The target is a carboxymuconolactone decarboxylase-like domain-containing protein from unclassified Candidatus Rokubacteria.

Target sequence: MRHATPRLSPLPDAALTPDQREVLTKARGHLASVNVLDTVVRHPDLLRRWLPFFNHVLHKSALPARDREVLILRIGRLCGAAYEWAQHVPWAERAGLTADEIHGIAAGADAAVWSDAHDRALLRAGDQLHRATMLDDATWTALAARYGTAQLMDVVFTVGQYRLVSAALNTLGVRLDAYLRAYPSP

Starting binder sequence: GINIPPNSELMQEIKEDHKKAPPKQLKAFKKYVKKHGLKEGTPEFYRGFAEFLRDYDRENFLSVLNEDD

The predicted pose of the binder on its target:
Amino acid sequence: MRHATPRLSPLPDAALTPDQREVLTKARGHLASVNVLDTVVRHPDLLRRWLPFFNHVLHKSALPARDREVLILRIGRLCGAAYEWAQHVPWAERAGLTADEIHGIAAGADAAVWSDAHDRALLRAGDQLHRATMLDDATWTALAARYGTAQLMDVVFTVGQYRLVSAALNTLGVRLDAYLRAYPSP
Amino acid sequence: GINIPPNSELMQEIKEDHKKAPPKQLKAFKKYVKKHGLKEGTPEFYRGFAEFLRDYDRENFLSVLNEDD
Repeated sequence: MRHATPRLSPLPDAALTPDQREVLTKARGHLASVNVLDTVVRHPDLLRRWLPFFNHVLHKSALPARDREVLILRIGRLCGAAYEWAQHVPWAERAGLTADEIHGIAAGADAAVWSDAHDRALLRAGDQLHRATMLDDATWTALAARYGTAQLMDVVFTVGQYRLVSAALNTLGVRLDAYLRAYPSP
Repeated sequence: GINIPPNSELMQEIKEDHKKAPPKQLKAFKKYVKKHGLKEGTPEFYRGFAEFLRDYDRENFLSVLNEDD
């Protein structure tokens, strides 16, 4: 269960050390505050080293954006990370996922919406990496029919990254940012 | 749909987020306000800000890290 209050609250701007402010200002960019960033900045060395990989998964991945968001939403759902789900639904919509497909991600690989074997394999990959820490041969082969090496590696590392993000959100009790709480939870 | 009851804690948090908004974000939101005919000080203005942020944050999360290309 998620905590009602965070174990580690986001730091207010007034409480930031100069080092925390430097890394957080870069991470926020044009955003005012982001609860996950404002929490992780309590460990600024960690945040500084995490940001390049976080950025790779979101902006520089070899995966198509649609497929990336399928994986991110699936692992977030499996981990019960409401923050990750709420944050990424708009990304999934922008990437062209329909409402039915987003519900299908929550339901899993066997949902009727998945007519493409590749899509079913993406969902199975999320499940298998979560449950067994490995893709089975059938899932690997199905993905490899369309994907090259960099894409296959990005499947593994995208799911791994967002399992890590989910663990951090759940363990630290990071609350949804206010504008995300304005929407019903799935 | 979006649900921000007037006089709620959530509405107060959204108002505070607007007060703290960086200049580039406020400039983009001013265009959104004009496009949607929002009137400052109304609940609809702040609901509009929350809707705007949902799209804006999607477009801008970690975007500064890409500017060194």

All structures and binding changes described here are computational predictions, not experimental observations.

The first trial paired A50V with L53Y in the binder's third helix, and the interface was predicted to be about as stable as before. V50 kept alanine's contact with target Y179 and also reached A182 and Y183. Y53 stayed against target Y179 and added a hydrogen bond to the S33 backbone. The extra contacts brought no net benefit, so the starting sequence remained the working design.

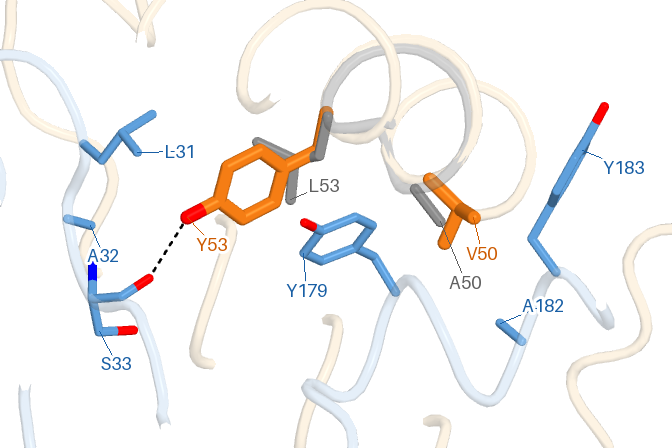
A50V and L53Y near target S33, Y179, A182 and Y183, with old side chains in gray, new ones in orange and target residues in blue. Dashes in these pictures mark polar contacts in a single prediction; a bond that most other predictions lack is treated as absent in the text.

The second trial, I4L with E51K, was flagged for a predicted affinity gain. In the N-terminal loop, leucine rested on target A182 as isoleucine had, while position 51, in the third helix, only grazed target Y183 with either side chain. The contacts did not explain the gain, and neither swap could be credited alone. Both entered the working design.

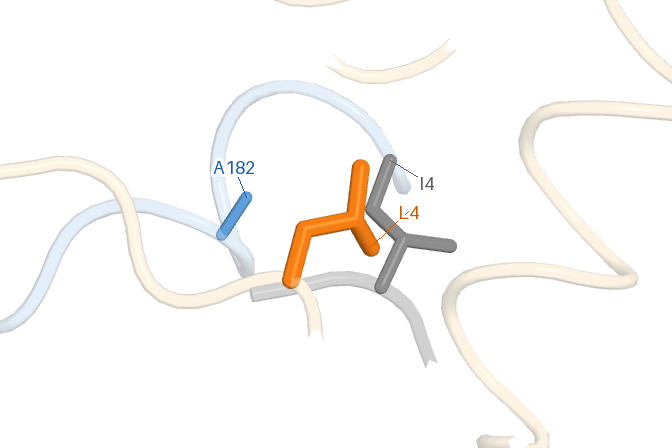
I4L beside target A182.

In the third trial, E13D and R54S produced far looser predicted binding than the working design. D13, in the first helix, preserved the salt bridge to target R181. In the third helix, R54 had lain against target P90, Y179 and Y183 and formed a salt bridge with E93, whereas serine touched only Y183. Losing arginine's reach and charge was the likelier cause, though the swaps were not separated. Both were dropped.

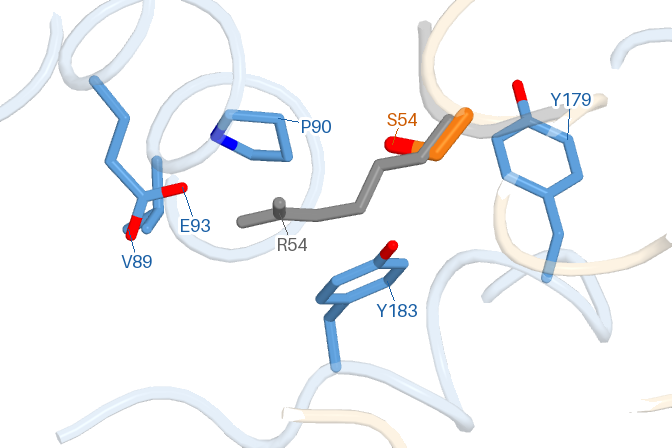
R54S with target P90, E93, Y179 and Y183.

After R54Y and D57R, both in the third helix, the modelled interface was less stable. Y54 retained arginine's packing but had only a hydrogen bond to target E93 in place of the salt bridge. R57 gave up aspartate's hydrogen bond to target Y179, gaining contact with V34, a hydrogen bond to the S33 backbone and a salt bridge with D177. The new interactions apparently did not repay the lost ones, and neither swap was kept.

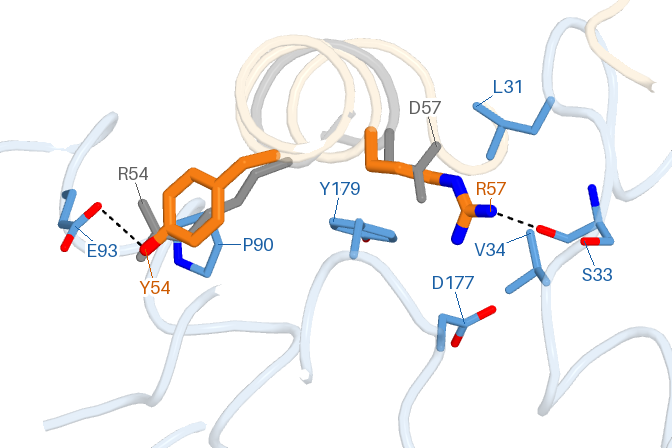
R54Y and D57R among target S33, V34, P90, E93, D177 and Y179.

The next trial, E13Q with D17S, drew a flag for a predicted loss of affinity. Glutamine reduced the first helix's salt bridge with target R181 to a hydrogen bond. D17 had only brushed target A178, and serine made no lasting contact. The missing charge pair may explain the loss, although removing the aspartate could have contributed. The working design stayed as it was.

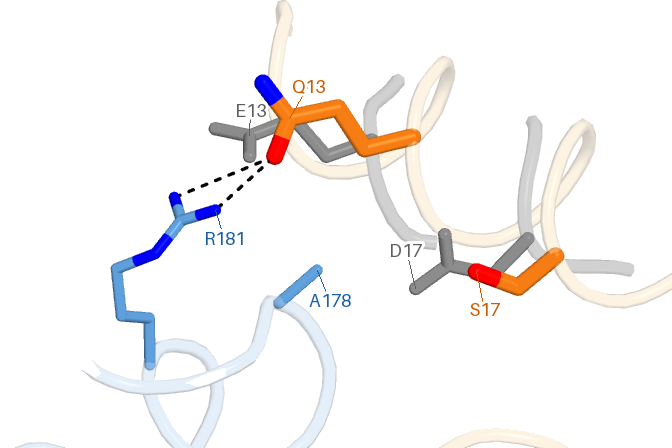
E13Q and D17S near target A178 and R181.

I2L and N3Y, in the N-terminal loop, gave looser computed binding than the working design. L2 still touched target A182 and Y183. Y3 kept the backbone hydrogen bond to target A182, which needs no particular side chain, but lost asparagine's contact with P184. Farther away, binder R54, D57 and L62 also lost contacts, suggesting a small shift in how the binder sat. The pair was discarded.

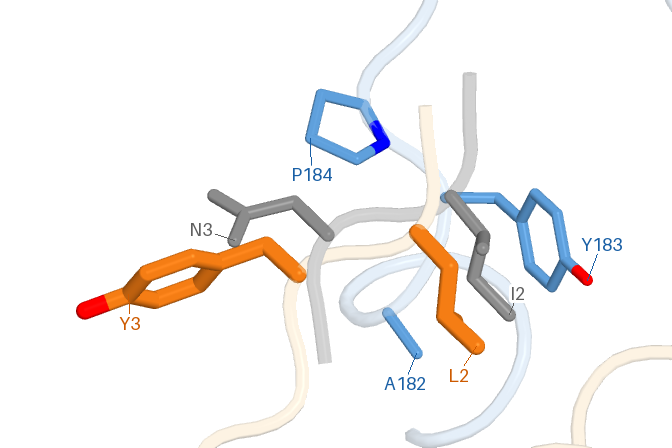
I2L and N3Y beside target A182, Y183 and P184.

With L65Y and D69E in the C-terminal tail, the predicted stability of the interface was roughly unchanged. Tyrosine kept leucine's contacts with target K26, L51 and N55 and added P52. E69 lost the salt bridge to target K60, and binder N66 lost its hydrogen bond to target N55. Gains and losses may have cancelled, and the swaps were not carried forward.

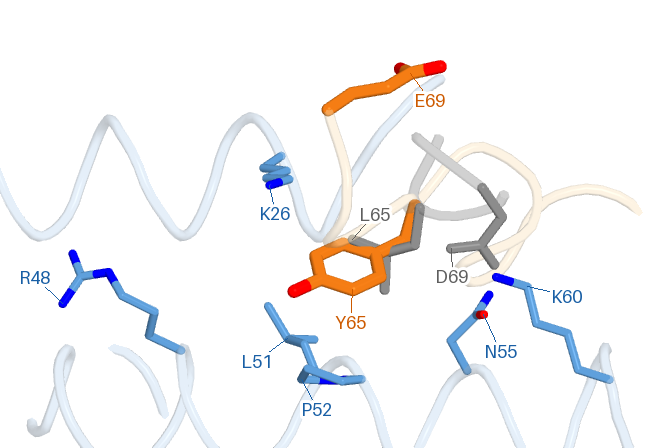
L65Y and D69E with target K26, L51, P52, N55 and K60.

The flag on L53V with F61L was for little predicted change in affinity. V53 still met target Y179. In the tail, F61 had nestled among target L31, L37, F54, L58 and W91. Leucine touched just L31 and R28, while keeping the backbone hydrogen bond to H59. New contacts from binder R47, A50 and K51 to target Y183 may have compensated. The working design kept L53 and F61.

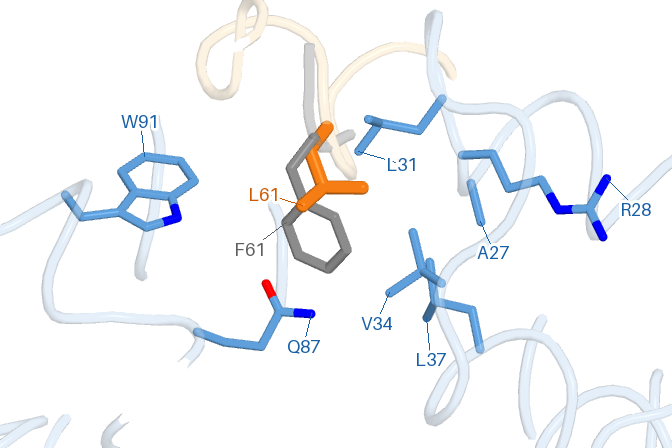
F61L with target R28, L31, L37 and W91.

Compared with the working design, L4V and I14V loosened predicted binding. V4 remained on target A182. In the first helix, I14 had packed against target A178 and Y179, but valine, one carbon shorter, scarcely reached A178. This suggested that position 14 benefits from isoleucine's length, though V4 may have shared the cost. Neither swap was retained.

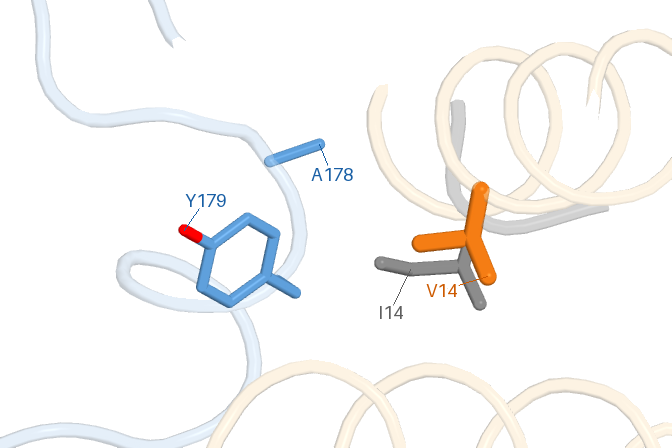
I14V beside target A178 and Y179.

L4Q, tried alone, left the interface less stable in the model. Glutamine had no steady contact where leucine had covered target A182. Binder I2 also came away from target A182 and Y183, and binder N3 lost its backbone hydrogen bond. A nonpolar side chain here probably holds the neighboring loop against the target, so L4 stayed.

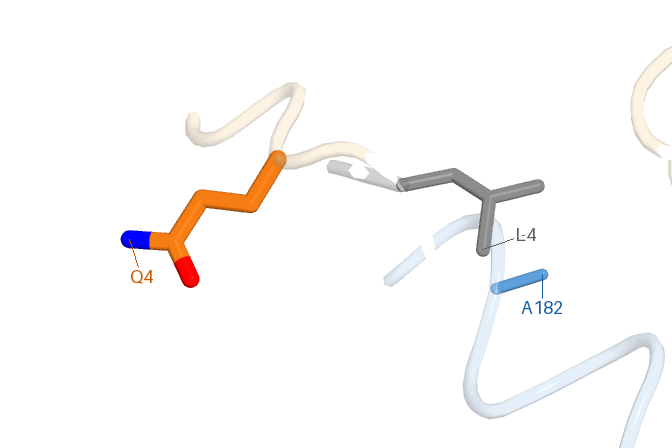
L4Q beside target A182.

Q25R, in the second helix, was flagged for a large predicted affinity loss. Glutamine had made only glancing contact with target A32, yet with arginine the binder could not be placed on the target with confidence. There were therefore no reliable new contacts to explain the result, and the swap was rejected.

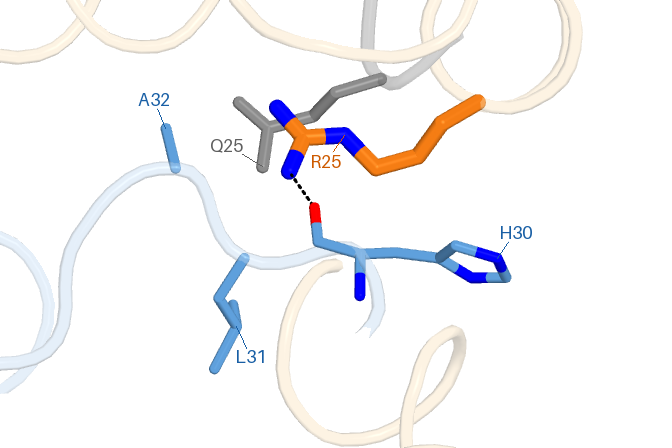
Q25R near target H30, L31 and A32.

D57N produced tighter predicted binding than the working design. Like aspartate, asparagine packed against target L31 and Y179 and hydrogen-bonded to Y179. Binder K51 gained contact with target Y183, but it had also done so in trials that brought no benefit. A neutral amide may simply be cheaper to bury than a carboxylate, particularly with the acidic target D177 nearby. N57 joined the working design.

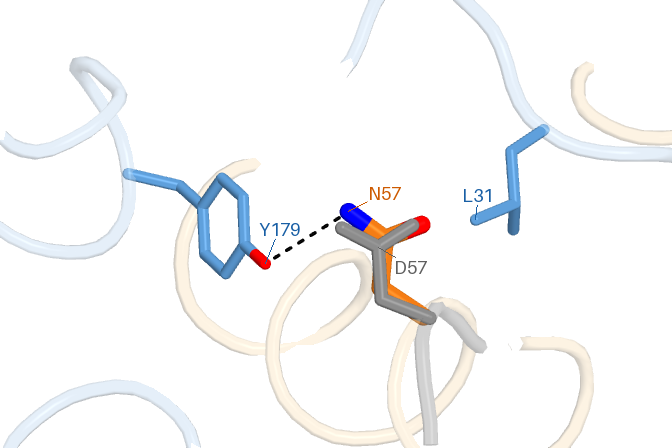
D57N with target L31 and Y179.

After F61K and L62M in the tail, the interface was predicted to be far less stable. Lysine abandoned phenylalanine's hydrophobic contacts and touched only target H59. Methionine lay against target L31 and L37, where leucine had met F54 and N55. Since leucine at 61 had been tolerated in an earlier pair, a charge at this nonpolar patch was the likelier problem, though M62 was not tested alone. Both swaps were dropped.

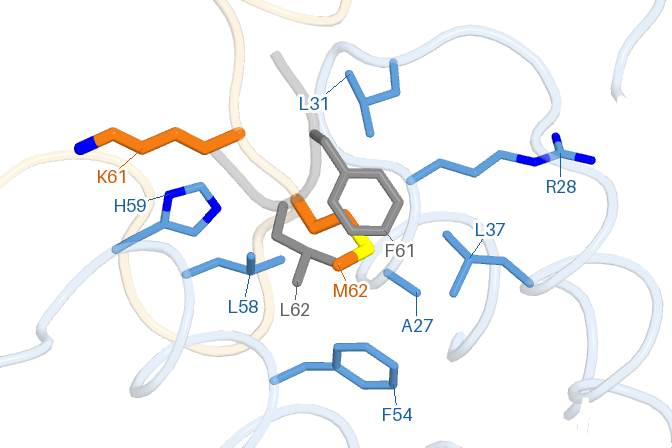
F61K and L62M among target L31, L37, F54, L58 and H59.

A50V with L62F was flagged for a predicted gain in affinity. V50 added target A182 to alanine's contacts with Y179 and Y183. F62 kept leucine's contacts with target F54 and N55 and extended to L37, L51, L58 and H59, while binder F61 ceded target L37 and F54. The larger ring plausibly filled this patch better. A50V had brought no gain alongside L53Y, which hinted at F62 as the main contributor without proving it. Both swaps entered the working design.

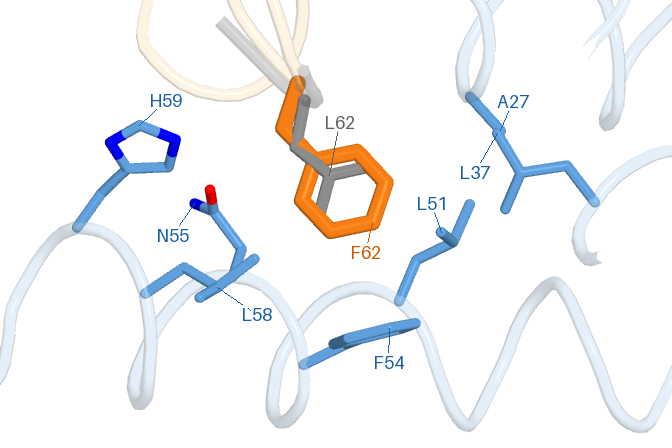
L62F among target L37, L51, F54, N55, L58 and H59.

P22I, in the loop before the second helix, gave looser computed binding than the working design. Isoleucine kept proline's contact with target A32 and added H30, but binder F61 lost target L58 and binder F62 lost target N55. Proline's rigid ring may have helped hold the binder in register, and P22 was retained.

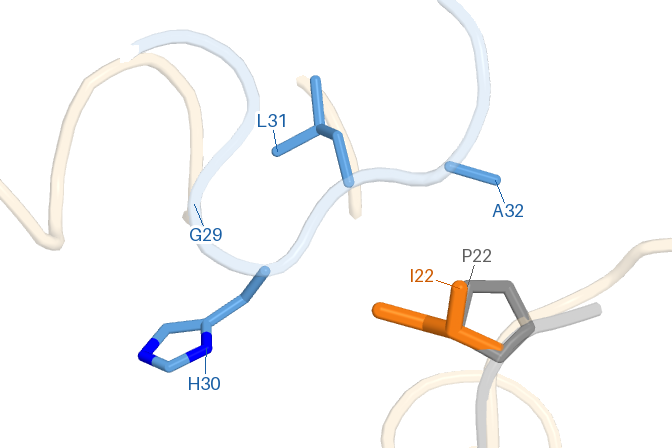
P22I near target H30 and A32.

The best design overall carried I4L, A50V, E51K, D57N and L62F. It was predicted to bind far better than the start, with a confidently modelled interface.

Final binder sequence: GINLPPNSELMQEIKEDHKKAPPKQLKAFKKYVKKHGLKEGTPEFYRGFVKFLRDYNRENFFSVLNEDD

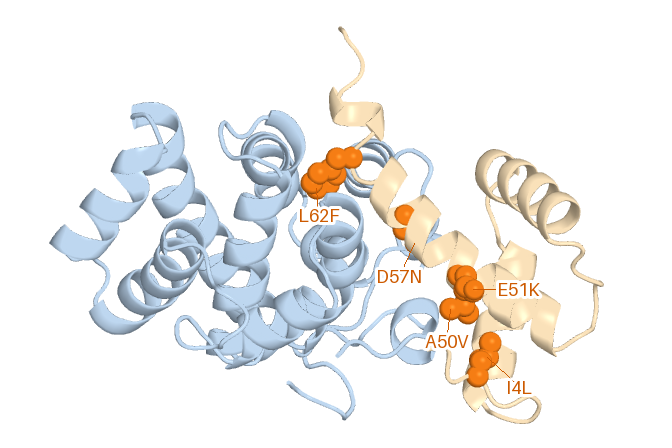
The whole final complex, with the target in pale blue, the binder in pale orange and the side chains that differ from the start as orange spheres.

For this target, the predictions favor nonpolar cover over two regions. The target stretch from A178 to Y183 is best met by leucine at binder position 4 and isoleucine at 14, supported by L10, V50 and L53. The patch around target L31, L37, F54, L58 and W91 suits hydrophobic residues at binder positions 61 and 62, with phenylalanine at both in the best design.

Among polar residues, the predictions favor arginine at binder position 54 to pair with target E93, an acid at 13 to face target R181, and neutral asparagine at 57 to hydrogen-bond to target Y179. They argue against glutamine at binder position 4, isoleucine in place of P22 and arginine at 25. Less firmly, because these swaps came in pairs, they discourage lysine at 61, shorter side chains at 14 and 54, and changes to I2 and N3. Extra contacts alone were no guarantee of better predicted binding.